Side-chain edits in an antibody Fv against a bacterial nucleotidyltransferase domain protein

The starting design is an antibody Fv modelled against a bacterial polymerase beta nucleotidyltransferase domain-containing protein, where it sits on a largely helical surface.

Target sequence: MTPILDLTPTQQALLMQLMQQFIPGIRVWAFGSRVKGNARPSSDLDLVVFSKPSQRSQVFALQEALEESNLPFNVDLLIWDEIPDNFKTTIQNGFIELGVNAARKR

Starting design: VH: QVQLVQSGAEVKKPGASVKVSCKASGYTSDIYAMHWVRQAPGQGLEWMGRIFVVIDLQKYAPRLQDRVTMTRDTSTSTVYMELSSLRSEDTAVYYCARKDLYNIELFYWGQGTTVTVSS VL: DVVMTQSPLSLPVTLGQPASISCKSSQSLLRTNGKTFLNWFQQRPGQSPRRLIYEASNRASGVPDRFSGSGSGTDFTLKISRVEAEDVGVYYCMQQLGGTMTFGQGTRLEIK

Predicted structure:
Amino acid sequence: MTPILDLTPTQQALLMQLMQQFIPGIRVWAFGSRVKGNARPSSDLDLVVFSKPSQRSQVFALQEALEESNLPFNVDLLIWDEIPDNFKTTIQNGFIELGVNAARKR
Amino acid sequence: QVQLVQSGAEVKKPGASVKVSCKASGYTSDIYAMHWVRQAPGQGLEWMGRIFVVIDLQKYAPRLQDRVTMTRDTSTSTVYMELSSLRSEDTAVYYCARKDLYNIELFYWGQGTTVTVSS
Amino acid sequence: DVVMTQSPLSLPVTLGQPASISCKSSQSLLRTNGKTFLNWFQQRPGQSPRRLIYEASNRASGVPDRFSGSGSGTDFTLKISRVEAEDVGVYYCMQQLGGTMTFGQGTRLEIK
Repeated sequence: MTPILDLTPTQQALLMQLMQQFIPGIRVWAFGSRVKGNARPSSDLDLVVFSKPSQRSQVFALQEALEESNLPFNVDLLIWDEIPDNFKTTIQNGFIELGVNAARKR
Repeated sequence: QVQLVQSGAEVKKPGASVKVSCKASGYTSDIYAMHWVRQAPGQGLEWMGRIFVVIDLQKYAPRLQDRVTMTRDTSTSTVYMELSSLRSEDTAVYYCARKDLYNIELFYWGQGTTVTVSS
Repeated sequence: DVVMTQSPLSLPVTLGQPASISCKSSQSLLRTNGKTFLNWFQQRPGQSPRRLIYEASNRASGVPDRFSGSGSGTDFTLKISRVEAEDVGVYYCMQQLGGTMTFGQGTRLEIK
């Protein structure tokens, strides 16, 4: 069974556009309720980014831009190298990698 | 350093429209949101809406959504707020405001634009 | 929508004495990353507002250390340890969850 990211097409397009503006080329996984199929419209969107230390300012700017967006929920941006190992295991058991299909369309 | 410079004071009659500009300087990026906040005489601050400039995406306060329009001109780093069908209660100082995306301790306000709506 | 409630609305203070302003949010401003997106602004007479405090407790650049913010969740406080003549004005708390700004009603600080 393929996980489905619980976002409207408009919400996903906005997210992808902001990711391209602020963190181009950085891998991003979505996890949590919007991947597990039990999200509500107000549920947080949980993301983890695989950024280098030199890219932290770009990640923080993306966090601020998502806050300024029209998304009707909070977006939590975590940095993979900064989270505990047991949480990494949890994320690895249920995630969707963002941006892969957009790259193949071009 | 970002500086926000707004257009000058305006006097309008009820039923008219007003368009206030806010020009950013010292920063050439269009990756920001510009908020508009107004303040009637002797009153507090009221958020009117914002425009996320890079993608031309607006969000308006529900009380004003039928009368307010926010637009951009990225070639001049200028954002506009237009309020139509003016009433006397729209008399206020109108501010543009934005936070810095990279240094979150910085928050910029324009100098304000006084709009007076009178017969 | 989030409602921000300040008290007191009027605050007469003697020069050199402390001042304290309360702000309460109708819902938690705490994000899952542990940050609280609550701001404090000062508006001196005839001027644009300026930010004093961001993320509930961090002083903005150039703000004197007599200003401090505290609190989390729904209850927040701005303190001025020793009020000076230049502190006269209106103080607003503000939240910005969901891409909006919601201001408290303002607290007018005056020297008595």

Every structure and every effect on binding described here is a computed estimate, presumably reasonable but not measured. Residues are numbered sequentially along each chain, not by an antibody scheme.

Heavy-chain Lys99 forms salt bridges with target Glu64 and Glu68, while light-chain Arg31 pairs with target Glu67. Beside this acidic patch, heavy-chain Phe52, Val54 and Ile55 in CDR-H2 and Leu101 and Tyr102 in CDR-H3 cover a surface that includes target Gln17, Leu18, Gln21, Phe22, Ala61 and Ala65. Heavy-chain Arg50, Leu57 and Gln58 meet the target loop at Asn70.

1. What does heavy-chain Tyr102Gly do? Result: Computed binding goes down, and the starting design stays. The tyrosine in CDR-H3 lies against target Ser57 and Ala61. Glycine removes the ring and probably loosens the loop, but the variant cannot be placed reliably on the target, so its contacts are unknown.

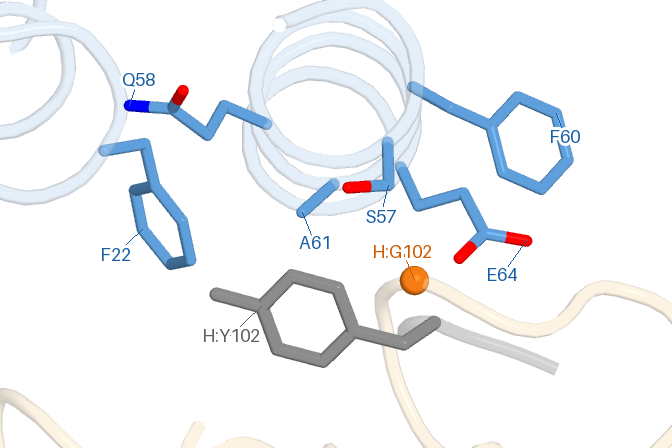
Heavy-chain Tyr102Gly, with the old side chain in gray, the new residue in orange, and target residues including Phe22, Ser57 and Ala61 in blue. The close-ups each come from a single predicted structure, whose polar contacts are dashed; some don't hold up in repeat predictions, and the text doesn't count them.

2. How does the pair heavy-chain Ile31Gly/light-chain Thr32Arg fare? Result: Predicted affinity is higher, and both edits are carried forward. Light-chain Thr32 hydrogen-bonds to target Asp76; arginine stays against that residue and adds a salt bridge to target Asp44. The glycine gives up the isoleucine's contact with target Phe22, which heavy-chain Tyr102 now touches, and some other heavy-chain contacts lapse. A positive charge beside the aspartates plausibly helps, but neither edit is tested alone.

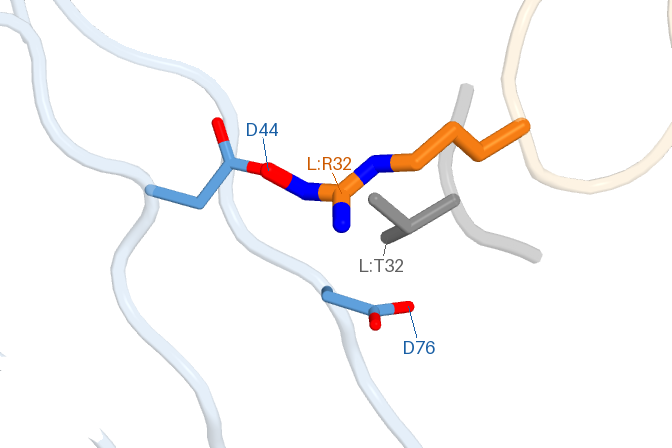
Light-chain Thr32Arg beside target Asp44 and Asp76.

3. What happens with heavy-chain Phe52Tyr? Result: The variant ranks far worse than the best design so far and is dropped. The phenylalanine nestles among target Leu18, Phe22, Ala65 and Glu68. This enclosed spot may lack room for an added hydroxyl, although the tyrosine variant yields no dependable pose against which to check that idea.

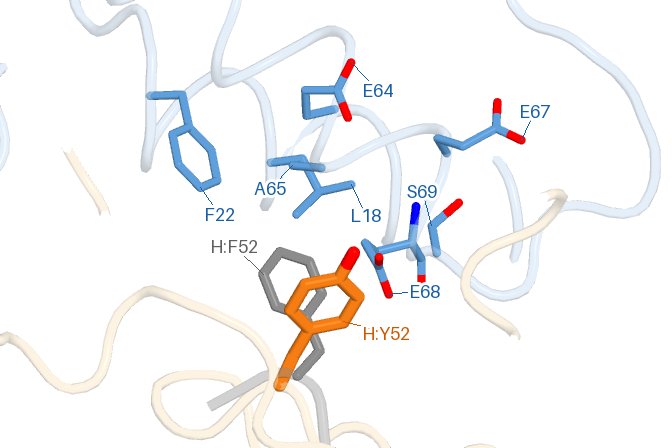
Heavy-chain Phe52Tyr, with the variant laid onto the earlier design's pose, among target residues including Leu18, Phe22, Ala65 and Glu68.

4. What is the effect of heavy-chain Asp30Gln? Result: The edit is predicted to be neutral, and aspartate stays. Neither side chain makes a lasting contact with the target from this CDR-H1 position, which probably explains why removing the charge matters so little.

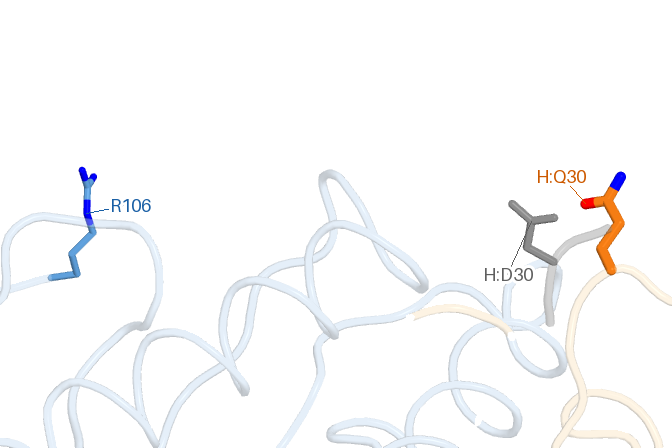
Heavy-chain Asp30Gln, shown with target Arg106.

5. How does light-chain Lys35Arg compare? Result: Computed binding goes up, making this the best design so far. Arginine preserves the lysine's salt bridge to target Glu64 and also rests against target Phe60, as heavy-chain Ile104 now does. Its longer reach and flat guanidinium group may suit a carboxylate that has an aromatic neighbor.

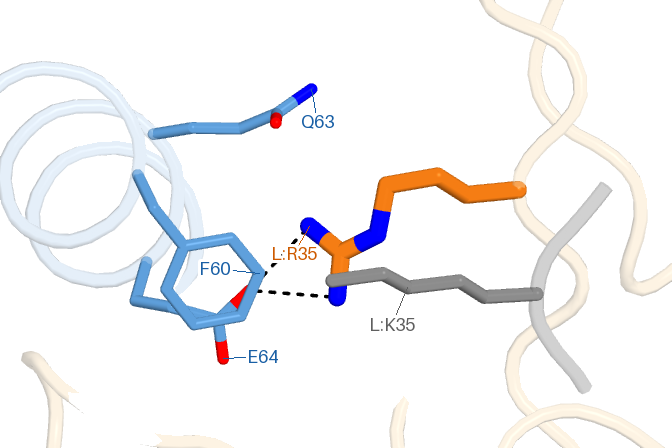
Light-chain Lys35Arg with target Phe60, Gln63 and Glu64.

6. What comes of heavy-chain His35Asn/light-chain Gly98Asn? Result: Together they are predicted to impair binding severely, and neither is kept. The histidine's marginal contact with target Glu68 disappears. In CDR-L3, the glycine's backbone hydrogen bond to target Glu67 gives way to glancing contacts with target Glu67, Ser69 and Asn74. Both edits disturb partners of the acidic patch, and this round cannot divide the cost between them.

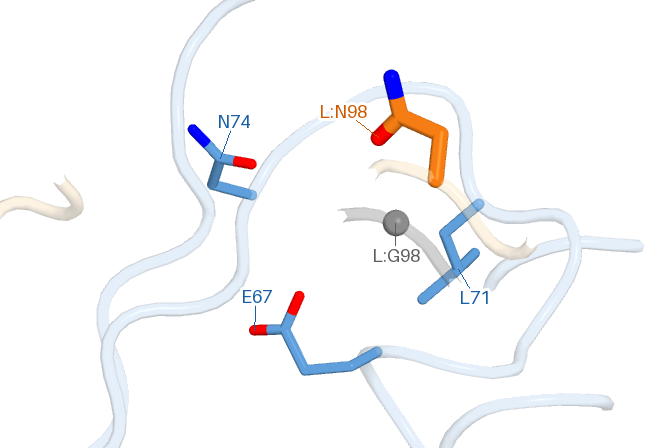
Light-chain Gly98Asn near target Glu67, Leu71 and Asn74.

7. What does light-chain Arg31Ser change? Result: Predicted affinity is lower, so arginine remains. It forms a salt bridge with target Glu67 and a hydrogen bond with target Asn74. Serine, short and uncharged, holds on to neither, which is the likely cause.

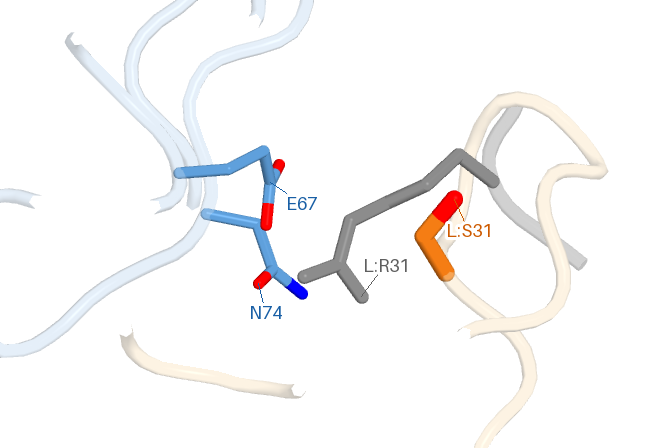
Light-chain Arg31Ser with target Glu67 and Asn74.

8. Where does heavy-chain Leu57Glu rank? Result: It ranks better and is carried forward. Like leucine, glutamate lies along target Ser69 and Asn70, but it adds hydrogen bonds to both the backbone and the side chain of that asparagine. Heavy-chain His35 also gains a hydrogen bond to target Glu68. This polar loop seems to favor a hydrogen-bonding partner, even an acidic one.

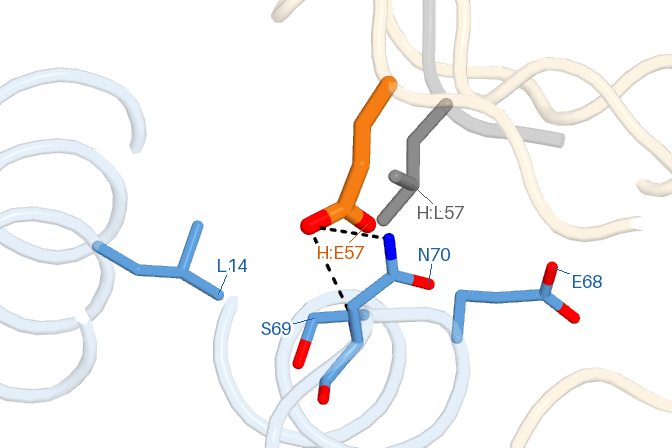
Heavy-chain Leu57Glu among target Leu14, Glu68, Ser69 and Asn70.

9. What follows from heavy-chain Ala33Lys? Result: The edit is predicted to be strongly deleterious and is set aside. Alanine sits directly against target Glu68. Lysine offers a complementary charge but probably cannot fit in a space suited to a methyl group. The variant's placement is too uncertain to confirm this.

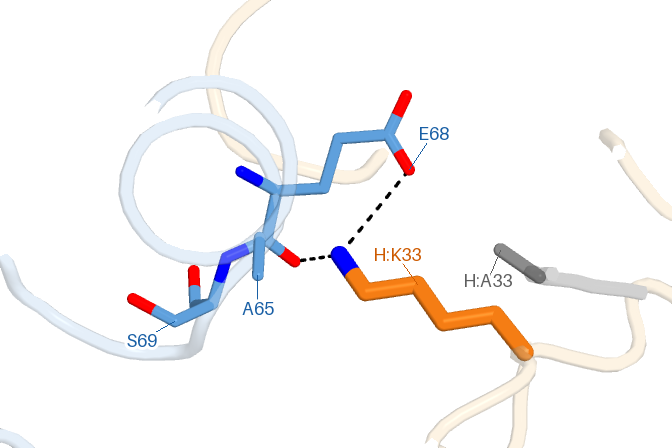
Heavy-chain Ala33Lys beside target Ala65, Glu68 and Ser69.

10. How does light-chain Arg31His fare? Result: Computed binding goes down sharply, and arginine is retained. Histidine hydrogen-bonds to target Glu67 and Asn74, but the salt bridge is gone, and heavy-chain Phe52 and Val54 lose touch with target Phe22. Taken with the serine in round 7, this suggests that the position needs a long, positively charged side chain. The local contacts do not explain why histidine costs more than serine.

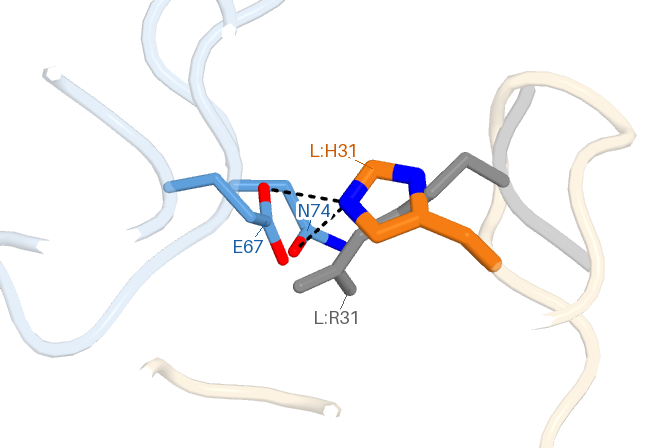
Light-chain Arg31His next to target Glu67 and Asn74.

11. What is the effect of light-chain Arg35Asn? Result: Predicted affinity is much lower, and the edit is discarded. Arginine's salt bridge with target Glu64 vanishes, and asparagine finds no stable contact in its place. It appears to lack both the charge and the reach.

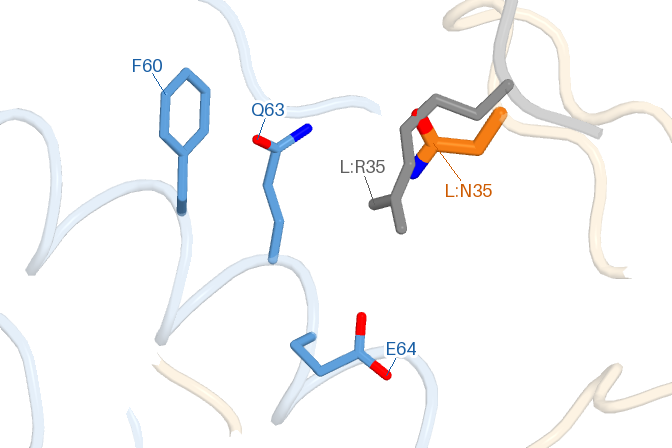
Light-chain Arg35Asn with target Phe60, Gln63 and Glu64.

12. What happens with light-chain Arg35Tyr? Result: This variant ranks far worse, leaving the best design so far unchanged. Tyrosine lies against target Phe60 and Glu64, replacing the salt bridge to the latter with a hydrogen bond. The binder also shifts, and heavy-chain Phe52 leaves target Phe22, Ala65 and Glu68. Across lysine, arginine, asparagine and tyrosine, positive charge seems to count for more than added packing.

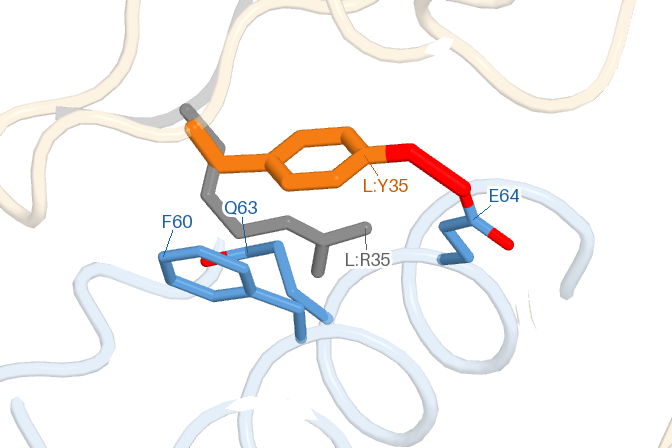
Light-chain Arg35Tyr, with the old binder laid onto the new pose, beside target Phe60, Gln63 and Glu64.

13. What does light-chain Leu97Tyr do? Result: It is predicted to impair binding and is not adopted. Leucine only grazes target Glu67, and tyrosine does no more than brush target Glu67 and Asn74. Other contacts come and go, with light-chain Arg31 losing its packing against target Asn74. The ring may unsettle its neighbors, but the contacts give no clear cause.

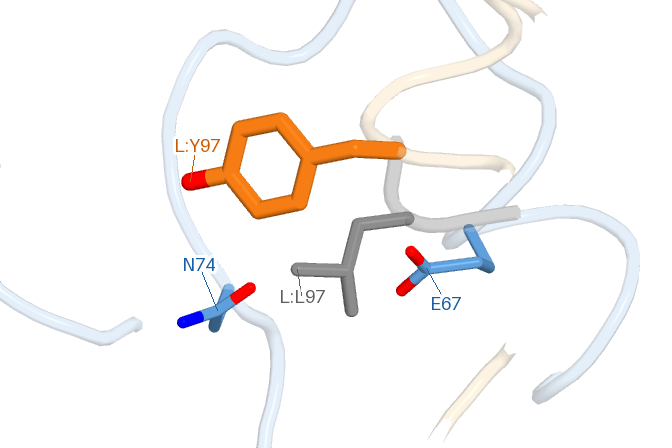
Light-chain Leu97Tyr near target Glu67 and Asn74.

14. How does heavy-chain Ile55Thr compare? Result: Computed binding goes down steeply, so isoleucine stays. It presses against target Gln17 and Leu18, whereas threonine only skims target Leu14 and Gln17. Heavy-chain Phe52 and Val54 also come away from target Phe22. A smaller, more polar side chain probably covers this helix face too poorly.

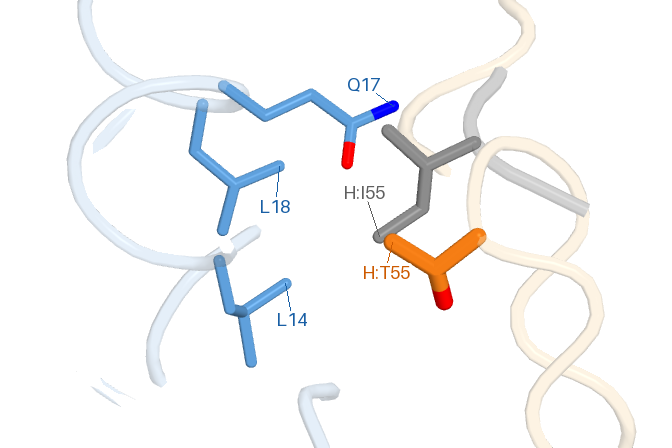
Heavy-chain Ile55Thr with target Leu14, Gln17 and Leu18.

15. What comes of heavy-chain Phe52Leu? Result: The edit is predicted to be beneficial and is kept. Leucine retains the ring's contacts with target Glu68 and Ser69 but gives up target Leu18, Phe22 and Ala65. Meanwhile heavy-chain Glu57, Leu101 and Tyr102 gain contacts with target Leu14, Ala61 and Ser57, respectively. A smaller nonpolar residue may let the surrounding loops settle closer, a reading that also fits the tyrosine in round 3.

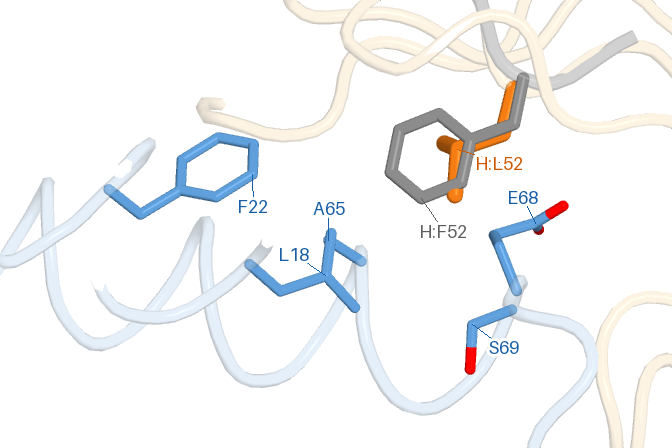
Heavy-chain Phe52Leu among target Leu18, Phe22, Ala65, Glu68 and Ser69.

16. What does heavy-chain Leu101Ile change? Result: Predicted affinity is far lower, and leucine remains. Both isomers touch target Phe22, Ala61 and Glu64, but isoleucine misses target Ala65. Target Glu68 also loses its salt bridge with heavy-chain Arg50 and its contact with heavy-chain Leu52. Branching nearer the backbone may alter how CDR-H3 seats on the helix, with effects that spread to CDR-H2.

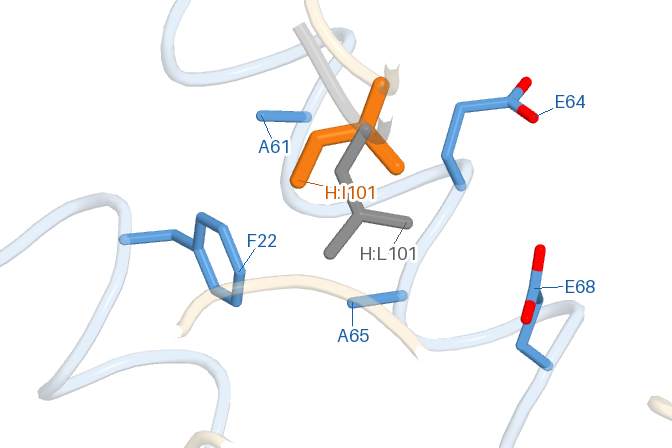
Heavy-chain Leu101Ile with target Phe22, Ala61, Glu64, Ala65 and Glu68.

The best design overall comes from round 15 and ranks far better than the start. It carries heavy-chain Ile31Gly/Phe52Leu/Leu57Glu and light-chain Thr32Arg/Lys35Arg, and its interface is predicted with confidence.

Final design: VH: QVQLVQSGAEVKKPGASVKVSCKASGYTSDGYAMHWVRQAPGQGLEWMGRILVVIDEQKYAPRLQDRVTMTRDTSTSTVYMELSSLRSEDTAVYYCARKDLYNIELFYWGQGTTVTVSS VL: DVVMTQSPLSLPVTLGQPASISCKSSQSLLRRNGRTFLNWFQQRPGQSPRRLIYEASNRASGVPDRFSGSGSGTDFTLKISRVEAEDVGVYYCMQQLGGTMTFGQGTRLEIK

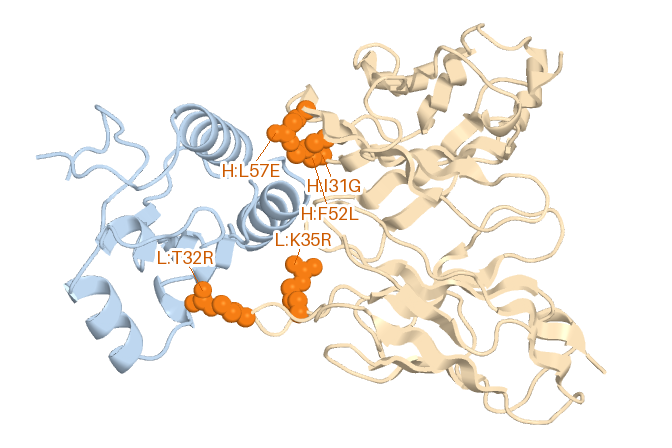
The whole final complex, with the target in pale blue, the binder in pale orange, and the side chains that differ from the start as orange spheres.

What does this target want from a binder? The predictions favor long, positively charged side chains facing its acidic residues. In CDR-L1, light-chain Arg31 pairs with target Glu67 and light-chain Arg35 with target Glu64. Light-chain Arg32 reaches target Asp44, Asp46 and Asp76, though its own contribution is not isolated. Heavy-chain Lys99 bridges target Glu64 and Glu68, and heavy-chain Arg50 and His35 also engage the latter.

Beside the charges, the predictions favor closely fitted, largely nonpolar residues on the heavy chain: isoleucine at 55 against target Gln17 and Leu18, leucine at 52, and Leu101 and Tyr102 over target Phe22 and Ala61. At the target's Asn70 loop, they prefer a side chain that both packs and hydrogen-bonds, such as heavy-chain Glu57.

The predictions argue against trading the salt bridges of light-chain Arg31 and Arg35 for neutral residues, even ones that hydrogen-bond. They also disfavor extra bulk at heavy-chain 33 and 52 or light-chain 97, smaller residues at heavy-chain 55 and 102, and a shifted branch at heavy-chain 101. Heavy-chain His35 and light-chain Gly98 are safest left alone, although the evidence comes only from changing them together.